Researcher: The target is H/ACA ribonucleoprotein complex subunit 2: MRYSNDTDCNSKIFPLAEKELQNKLIEFVQQAQQNGFVKKGANEATKALNRGKADIVIIAADTKPIEIVLHLPILCEDKNVPYVFVGSKAALGRACGVSRDVIAVAIINDKGKSAPSVETMKDEIEKLLF

The starting binder is an 86-residue minibinder: PSERERARAILEVMLEVLRKLRDRGPDEELRRRYAEARDRLRALGGRAAPVADMLSFRQKERRRPKPEDLAKMVERVERMVAALEQ

Structure prediction before any mutation:
């Protein structure tokens, strides 16, 4: 079942990962964090995007107010970086290994190396669009 | 044709235009053809409309897109076309 939503706020939350993809994304973030390929937070994601270091951006759809992360889709589109919303900032925080909520992460490349499975995850995110 | 097949066909046109822009450099006719195809994609409605918005050139890009930006855009649209073949 896709997330049900017809409000203007939910139309700004696109693409939203369904449950199966959300679980894959959370595991992917955890692995990327363990290998040193995660920047945590909306500001750090913005910096990674501007520096051309971001491969994927993941945004928490339960961010309140949601407006504080809505520049990220625009910037990702400008930089041609795949992005996706997940349902829970708490889950994203746990995947990053921190005890606080995390409203956004950037999966980065570093010294010519990319996070494990990043290309597969890009494929999954683009499938979600259709 | 199905909505997926129509979307894929339009994205293939957009991809062809993006590759030409990447390879040949700035060309206003190619940008016009790209915008026309994007508008056709948007007109399909449903999920195609926000995808068309994702594939829009931004207002702040008054100057021509850089080749590296076009290369990333090509890669992204290639993934979208591949996704619709499955």
């Amino acid at each position: 079942m896709r997330y049900s939503n017809d409000t203007d706020c939910n139309s700004k939350i696109f693409p939203l990962a369904e449950k199966e993809l959300q679980n894959k994304l959370i595991e992917f973030v955890q692995q990327a964090q363990q290998n040193g390929f995660v920047k945590k937070g909306a500001n750090e994601a913005t910096k990674a995007l501007n520096r051309g270091k971001a491969d994927i951006v993941i945004i928490a759809a339960d961010t309140k107010p949601i407006e504080i992360v809505l520049h990220l889709p625009i910037l990702c589109e400008d930089k041609n970086v795949p992005y996706v919303f997940v349902g829970s900032k708490a889950a994203l925080g746990r995947a990053c290994g921190v005890s606080r909520d995390v409203i956004a992460v950037a999966i980065i490349n570093d010294k010519g190396k990319s996070a494990p499975s990043v290309e597969t995850m890009k494929d999954e995110i683009e499938k979600l669009l259709f | 044709p199905s909505e997926r097949e129509r979307a894929r066909a339009i994205l293939e046109v957009m991809l062809e235009v993006l590759r030409k822009l990447r390879d040949r450099g700035p060309d206003e006719e190619l940008r016009r053809r790209y915008a026309e195809a994007r508008d056709r994609l948007r007109a399909l409605g449903g999920r195609a409309a926000p995808v068309a918005d994702m594939l829009s050139f931004r207002q702040k890009e008054r100057r021509r897109p850089k080749p590296e930006d076009l290369a990333k855009m090509v890669e992204r649209v290639e993934r979208m076309v591949a996704a619709l073949e499955q």

What is the site like?

Modeller: It spans the target's N-terminal stretch through F14, the segment from E77 to Y83, and the C-terminal helix and tail from E119 to F130, mixing charged and hydrophobic side chains. The starting binder has no reliable placement on the target. All structures and binding effects here are computed estimates, untested by experiment.

Researcher: Any binding penalty from R47Y, in the binder's third helix?

Modeller: Yes, a penalty is predicted. Neither version docks convincingly, so contacts can't explain it. The starting design remains the running best.

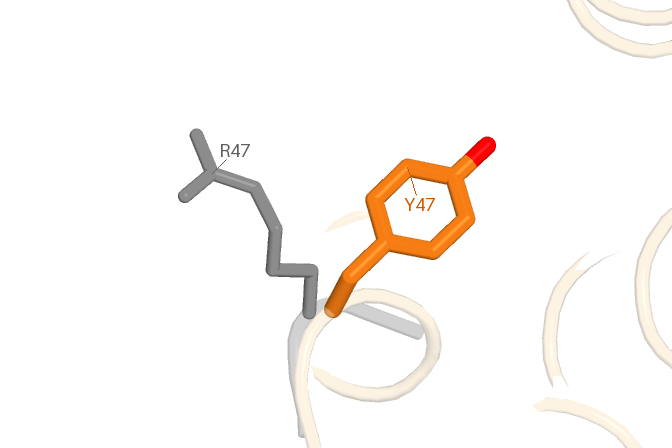
R47Y, with the old binder laid onto the new pose and no target residue near enough to draw; close-ups show old side chains gray, new ones orange and target residues blue. Here and below, any dashes link polar atoms that lie close in one sampled model; some don't hold up in repeat predictions, and the text doesn't count them.

Researcher: Do R58M, in a loop, and R79Q, in the fourth helix, weaken the interaction?

Modeller: Yes, the modelled interaction weakens. Two positive charges go, but with no dependable pose I can't say which matters. Neither change is kept.

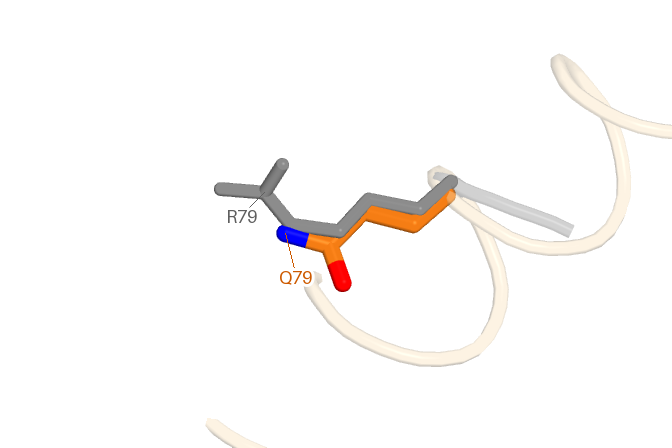
R79Q, with the old binder laid onto the new pose and no target residue close enough to show.

Researcher: What happens to affinity with P50K, in the third helix?

Modeller: Predicted affinity rises sharply. The binder now settles into a defined pose, with K50 against target F14. Lysine's long carbon stem suits an aromatic face, and removing proline may also steady the helix. This candidate becomes the running best.

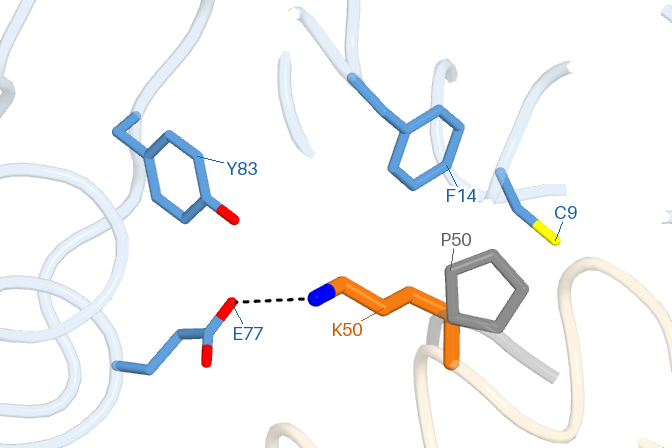
P50K with target C9, F14, E77 and Y83.

Researcher: Do M80K and L84F, both in the fourth helix, make the binder less effective?

Modeller: Yes, far less effective in the prediction. M80 and L84 both rest on target F130 in the running best, and this candidate has no reliable pose. A charge beside that ring, extra bulk, or both could be responsible. Both changes are dropped.

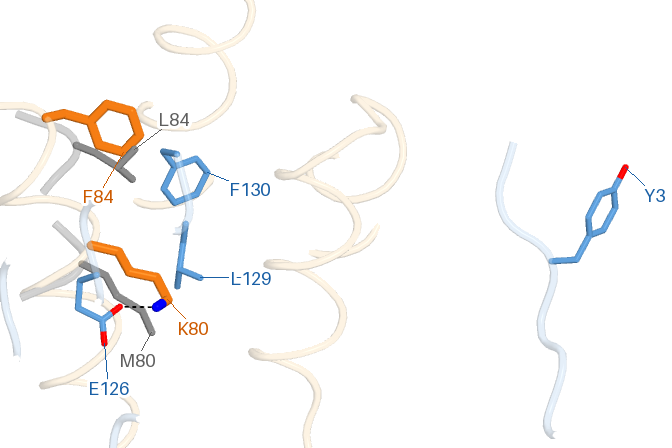
M80K and L84F with target Y3, E126, L129 and F130.

Researcher: Any penalty from R47Y now, together with D69H in the fourth helix?

Modeller: Yes, a large predicted one, and the docking becomes uncertain. R47 forms a salt bridge with target D8, lies against C9 and F14, and hydrogen-bonds to the L128 backbone. Tyrosine cannot supply that charge. D69 only grazes target N80, so I suspect position 47 more. The running best stands.

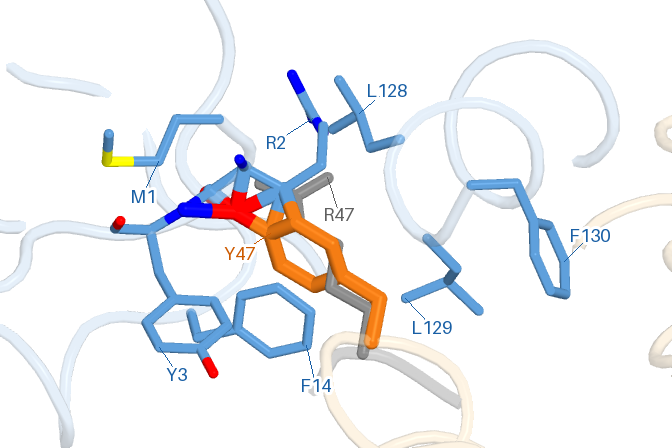
R47Y with target M1, R2, Y3, F14, L128, L129 and F130.

Researcher: Do L21M, in the first helix, and L84A weaken the interaction?

Modeller: No, the modelled interaction tightens. Position 21 makes no lasting target contact either way. A84 still touches target F130, while binder M80 and A83 gain contact with target E126. The smaller side chain may let the helix sit closer, though L21M could contribute indirectly. Both carry forward.

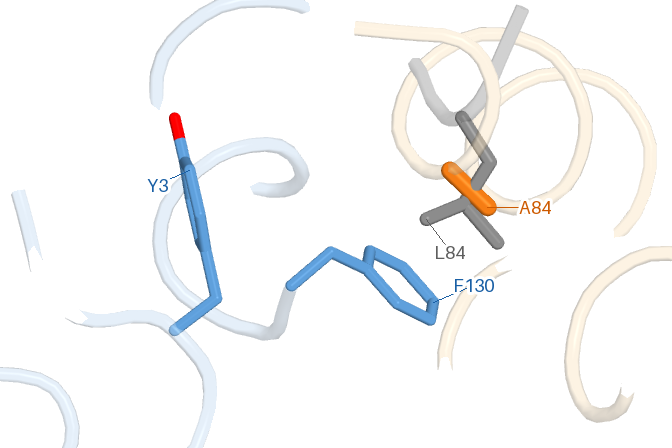
L84A with target Y3 and F130.

Researcher: What happens to affinity with R47I and D69S?

Modeller: Predicted affinity falls steeply, with no clear pose left. In the running best, R47 also reaches target Y3 and the F130 backbone. Isoleucine is short, branched and unable to make arginine's polar bonds, which probably matters more than D69's glancing contact. Neither is kept.

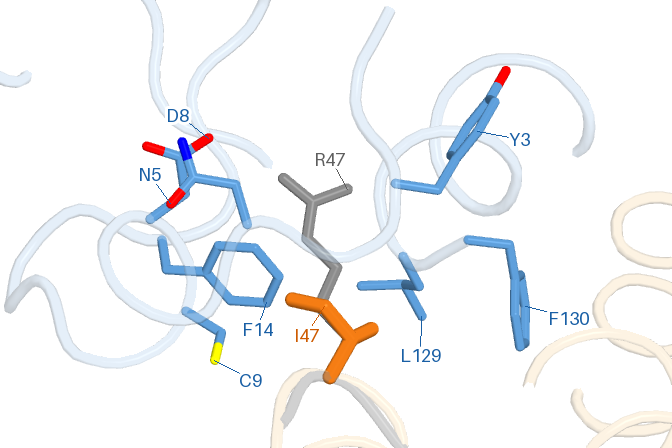
R47I, laid onto the earlier design's pose, with target Y3, D8, C9, F14 and F130.

Researcher: Do R47F and R79L make the binder less effective?

Modeller: Yes, much less, by the prediction, and its placement is unresolved. Besides R47's network, this removes R79, which forms salt bridges with target E119 and D123 and lies along K122 and E126. Hydrophobic replacements at both positions would leave acidic groups without partners. The running best is unchanged.

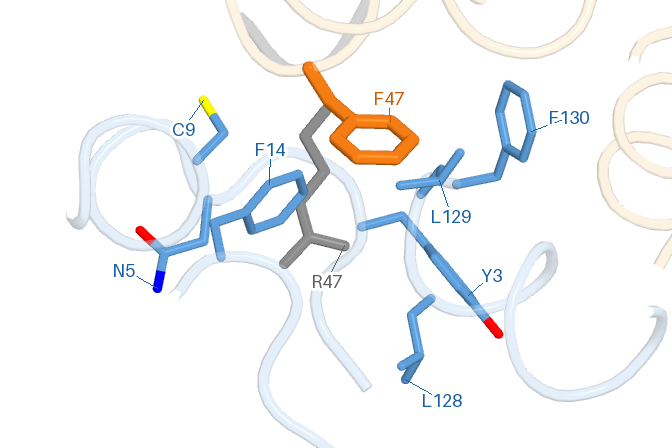
R47F, laid onto the earlier design's pose, with target Y3, C9, F14, L128 and F130.

Researcher: Any penalty from E3P, at the start of the first helix, with K60Y in the loop?

Modeller: None; the prediction is a bonus. Neither old residue holds a steady contact, whereas P3 meets target S4 and Y60 brushes target N80. Proline is often tolerated in a helix's first turn. The backbones of binder A48 and M54 gain hydrogen bonds to target Y3 and N80, respectively. There are costs: R47 and R79 each lose a hydrogen bond to the target backbone, A83 leaves target E126, and binder D53 nears the like-charged target E77. Both changes join the running best, with the credit unresolved.

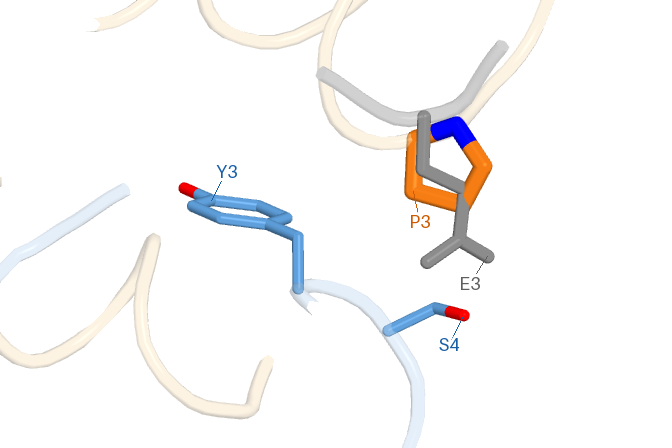
E3P with target Y3 and S4.

Researcher: Do R47I and R79V weaken the interaction?

Modeller: Yes, the model has it weakening greatly, without a trustworthy pose. R47 by now pairs with both D6 and D8 on the target, and R79 still pairs with E119 and D123. Short, neutral side chains can replace neither the reach nor the charge. Both are discarded.

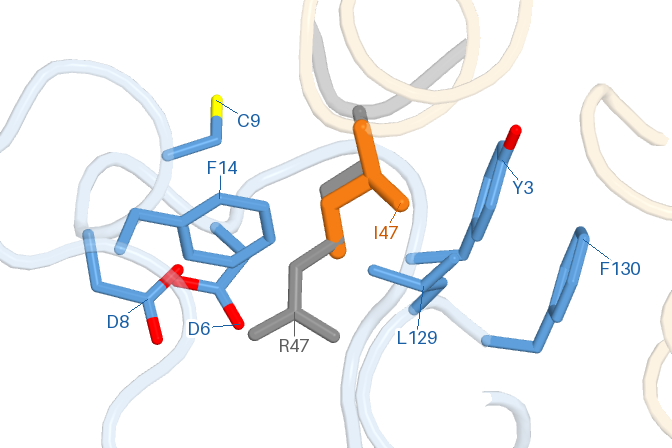
R47I, laid onto the earlier design's pose, with target Y3, D6, D8, C9 and F14.

Researcher: What happens to affinity with D53E, in the third helix, and Q59Y, in the loop?

Modeller: Computed affinity falls. E53 stays acidic and just touches target E77. Q59 hydrogen-bonds to target N80 and the D78 backbone and rests on K79, whereas Y59 only skims D78 and K79. The binder's M54 and S56 backbone bonds to N80 also go, as does R79's bridge to target D123. Glutamine's amide seems the better fit here. The running best stays.

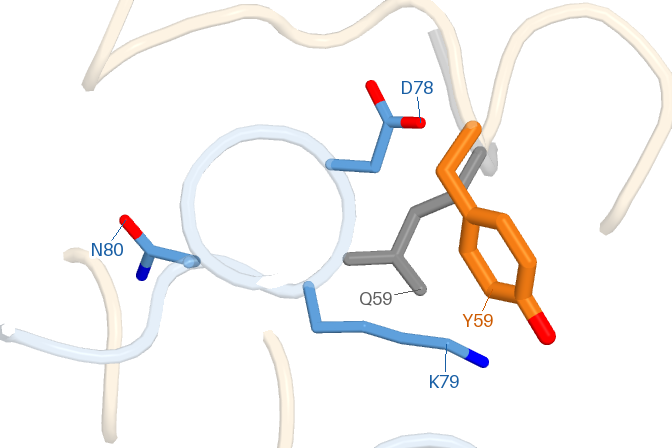
Q59Y with target D78, K79 and N80.

Researcher: Do K50A and Q59D make the binder less effective?

Modeller: Yes, far less effective as modelled. A50 still touches target F14, and D59 gains a salt bridge with target K79 but loses the bond to N80. Amid other shifts, binder R4, R47 and A48 all lose contact with target Y3. A new salt bridge apparently doesn't offset those losses, and neither change stays.

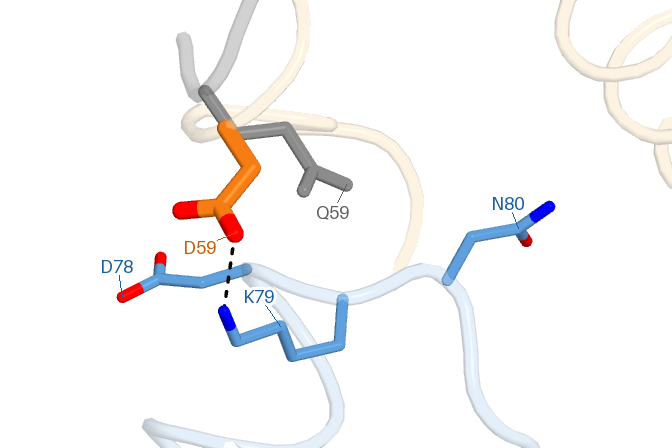
Q59D with target D78, K79 and N80.

Researcher: Any penalty from Q59M with R76Y, in the fourth helix?

Modeller: Yes, a heavy one is expected, and no firm pose emerges. Methionine lacks Q59's hydrogen-bonding amide. R76 lies on target P82 and forms a salt bridge with E126, which tyrosine cannot do. Either loss could matter, and both changes are set aside.

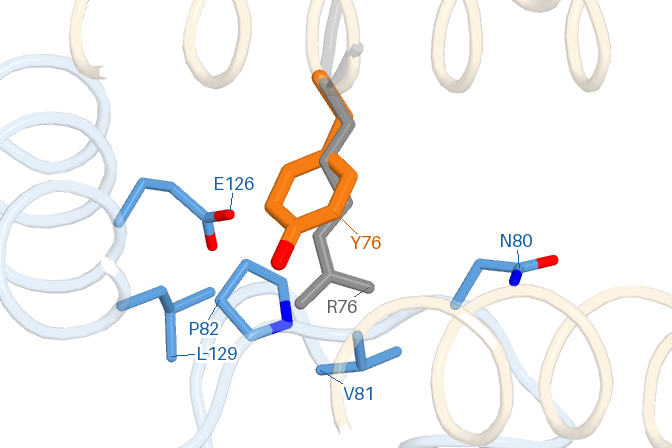
R76Y, laid onto the earlier design's pose, with target N80, V81, P82, E126 and L129.

Researcher: Do P3V and R47L weaken the interaction?

Modeller: Yes, the predicted interaction is much weaker. V3 trades contact with target S4 for a faint one with Y3. L47 still nestles against target Y3, C9 and F14, but without the bonds to D6, D8 and L128. The binder's backbone bonds to target N80 go too. This suggests packing alone isn't enough at position 47, though P3V may contribute. Neither is kept.

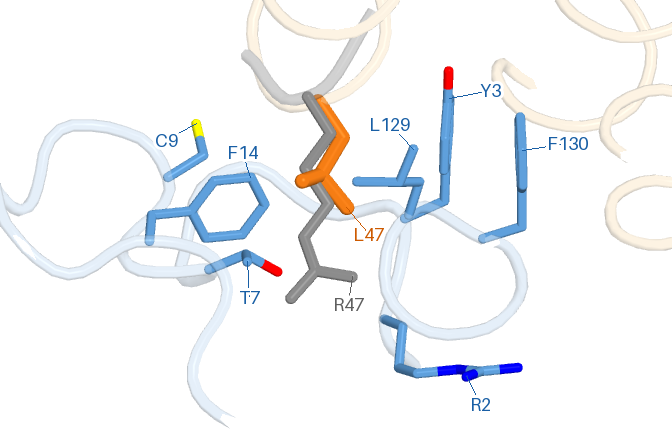
R47L with target R2, Y3, T7, C9, F14, L129 and F130.

Researcher: What happens to affinity with Q59K and M80A?

Modeller: Predicted affinity drops a long way, and the pose becomes doubtful. Lysine would put a positive charge beside target K79, while alanine may be too short to span target E126 and F130 as M80 does. The running best holds.

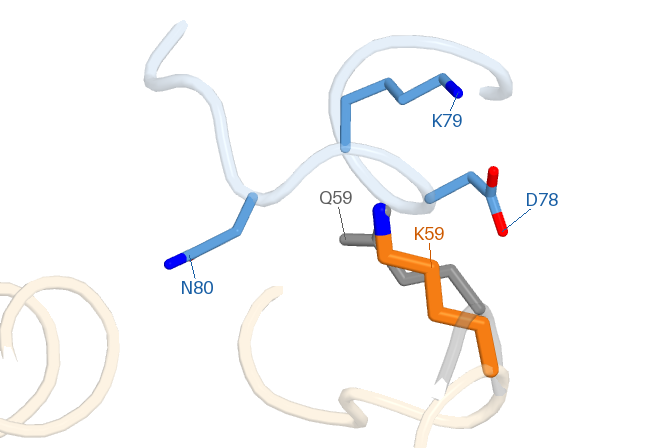
Q59K with target D78, K79 and N80.

Researcher: Do R4F, in the first helix, and R58H make the binder less effective?

Modeller: Yes, far less in the model. R4 touches target Y3 and F130, but F4 keeps only F130. R58's salt bridge with target D78 shrinks to a slight touch from the shorter, mostly neutral histidine. Binder M54 gains contact with target F14, yet its backbone bond to N80 and that of binder A48 to Y3 disappear. Both changes are dropped.

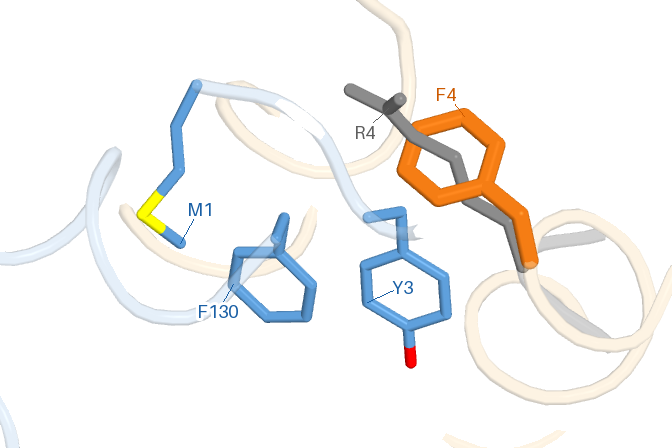
R4F with target M1, Y3 and F130.

Researcher: Any penalty from M54Y, in the third helix, with R76W?

Modeller: Yes, a large computed penalty. Y54 keeps M54's contacts with target Y83 and L129 and adds P82, but hydrogen-bonds to the Y83 backbone instead of N80. W76 lies along target N80 to P82, with a hydrogen bond to E126 replacing the salt bridge. New salt bridges form elsewhere, while R47 loses target D8 and binder S56 and M73 lose N80. The two bulky rings may shift the binder's seating. Neither carries forward.

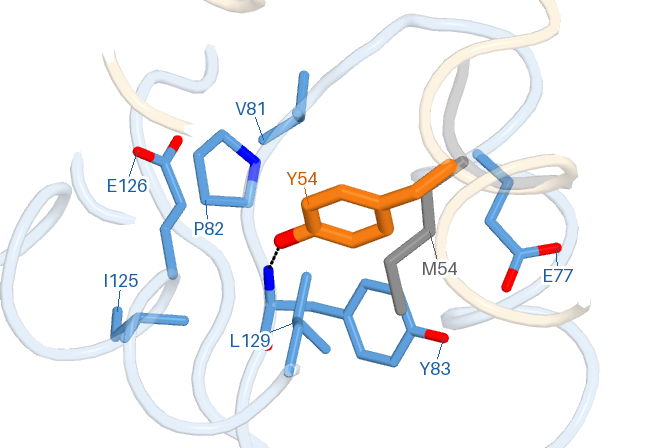
M54Y with target E77, V81, P82, Y83, I125, E126 and L129.

Researcher: Do R4M and R47L weaken the interaction?

Modeller: Yes, severely in the prediction, leaving no credible pose. Both arginines normally touch target Y3, and removing them takes positive charge from near the acidic D6 and D8, a plausible cause. The running best is retained.

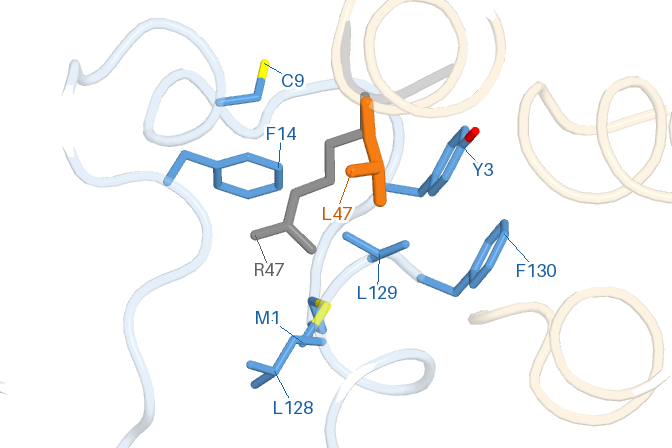
R47L, laid onto the earlier design's pose, with target M1, Y3, C9, F14 and F130.

Researcher: What happens to affinity with D53Y and L55F, both in the third helix?

Modeller: Expected affinity falls markedly. D53's like-charge pairing with target E77 goes, as does L55's light touch on target N80, but neither ring finds a steady partner. Despite new packing by R76 and M80, binder R47 and A48 lose target Y3, and M54 loses its bond to N80. Why is unclear from the contacts. Neither change is kept.

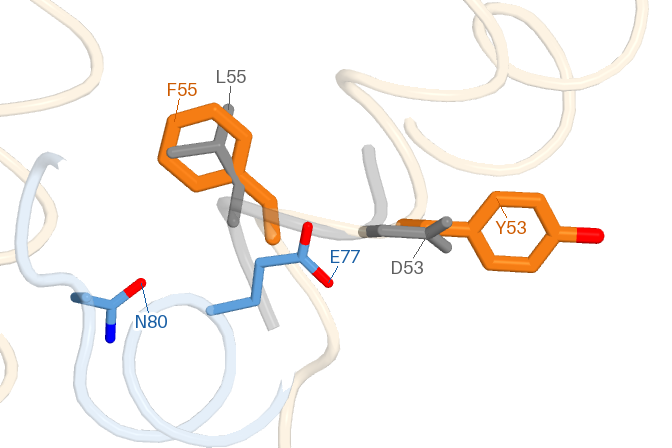
D53Y and L55F with target E77 and N80.

Researcher: Which design is best overall?

Modeller: The one carrying E3P, L21M, P50K, K60Y and L84A, with a confidently modelled interface and far better predicted binding than the start: PSPRERARAILEVMLEVLRKMRDRGPDEELRRRYAEARDRLRALGGRAAKVADMLSFRQYERRRPKPEDLAKMVERVERMVAAAEQ

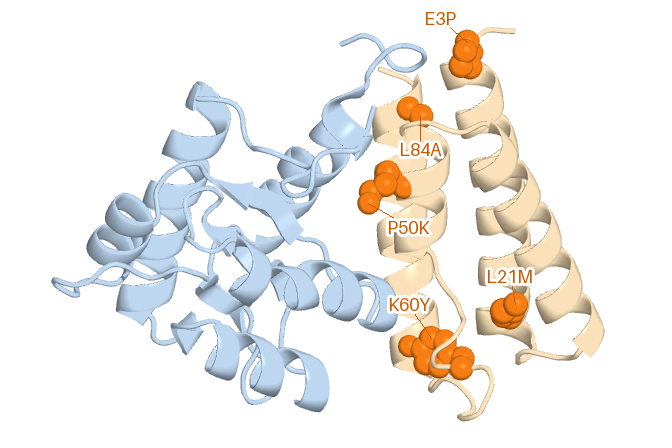
The final complex, with the target pale blue, the binder pale orange and side chains that differ from the start as orange spheres.

Researcher: What does this target want from a binder?

Modeller: The predictions favor arginines facing its acidic patches: binder R47 at target D6 and D8, R58 at D78, R76 at E126, and R79 at E119 and D123. R47 has the most support, since every candidate replacing it fares worse.

They also favor lysine over proline at binder position 50, beside target F14, and a neutral amide at 59, bonding to target D78 and N80. The target's hydrophobic Y83, L129 and F130 are covered by moderate or small nonpolar side chains, including binder V51, M54, M80 and A84, with binder R4 spanning target Y3 and F130.

The predictions argue against swapping those arginines for hydrophobic residues, crowding the interface with aromatic rings, or disturbing the binder's backbone bonds to target Y3 and N80. Most changes come in pairs, so these preferences are largely inferred; only P50K shows a predicted gain in isolation.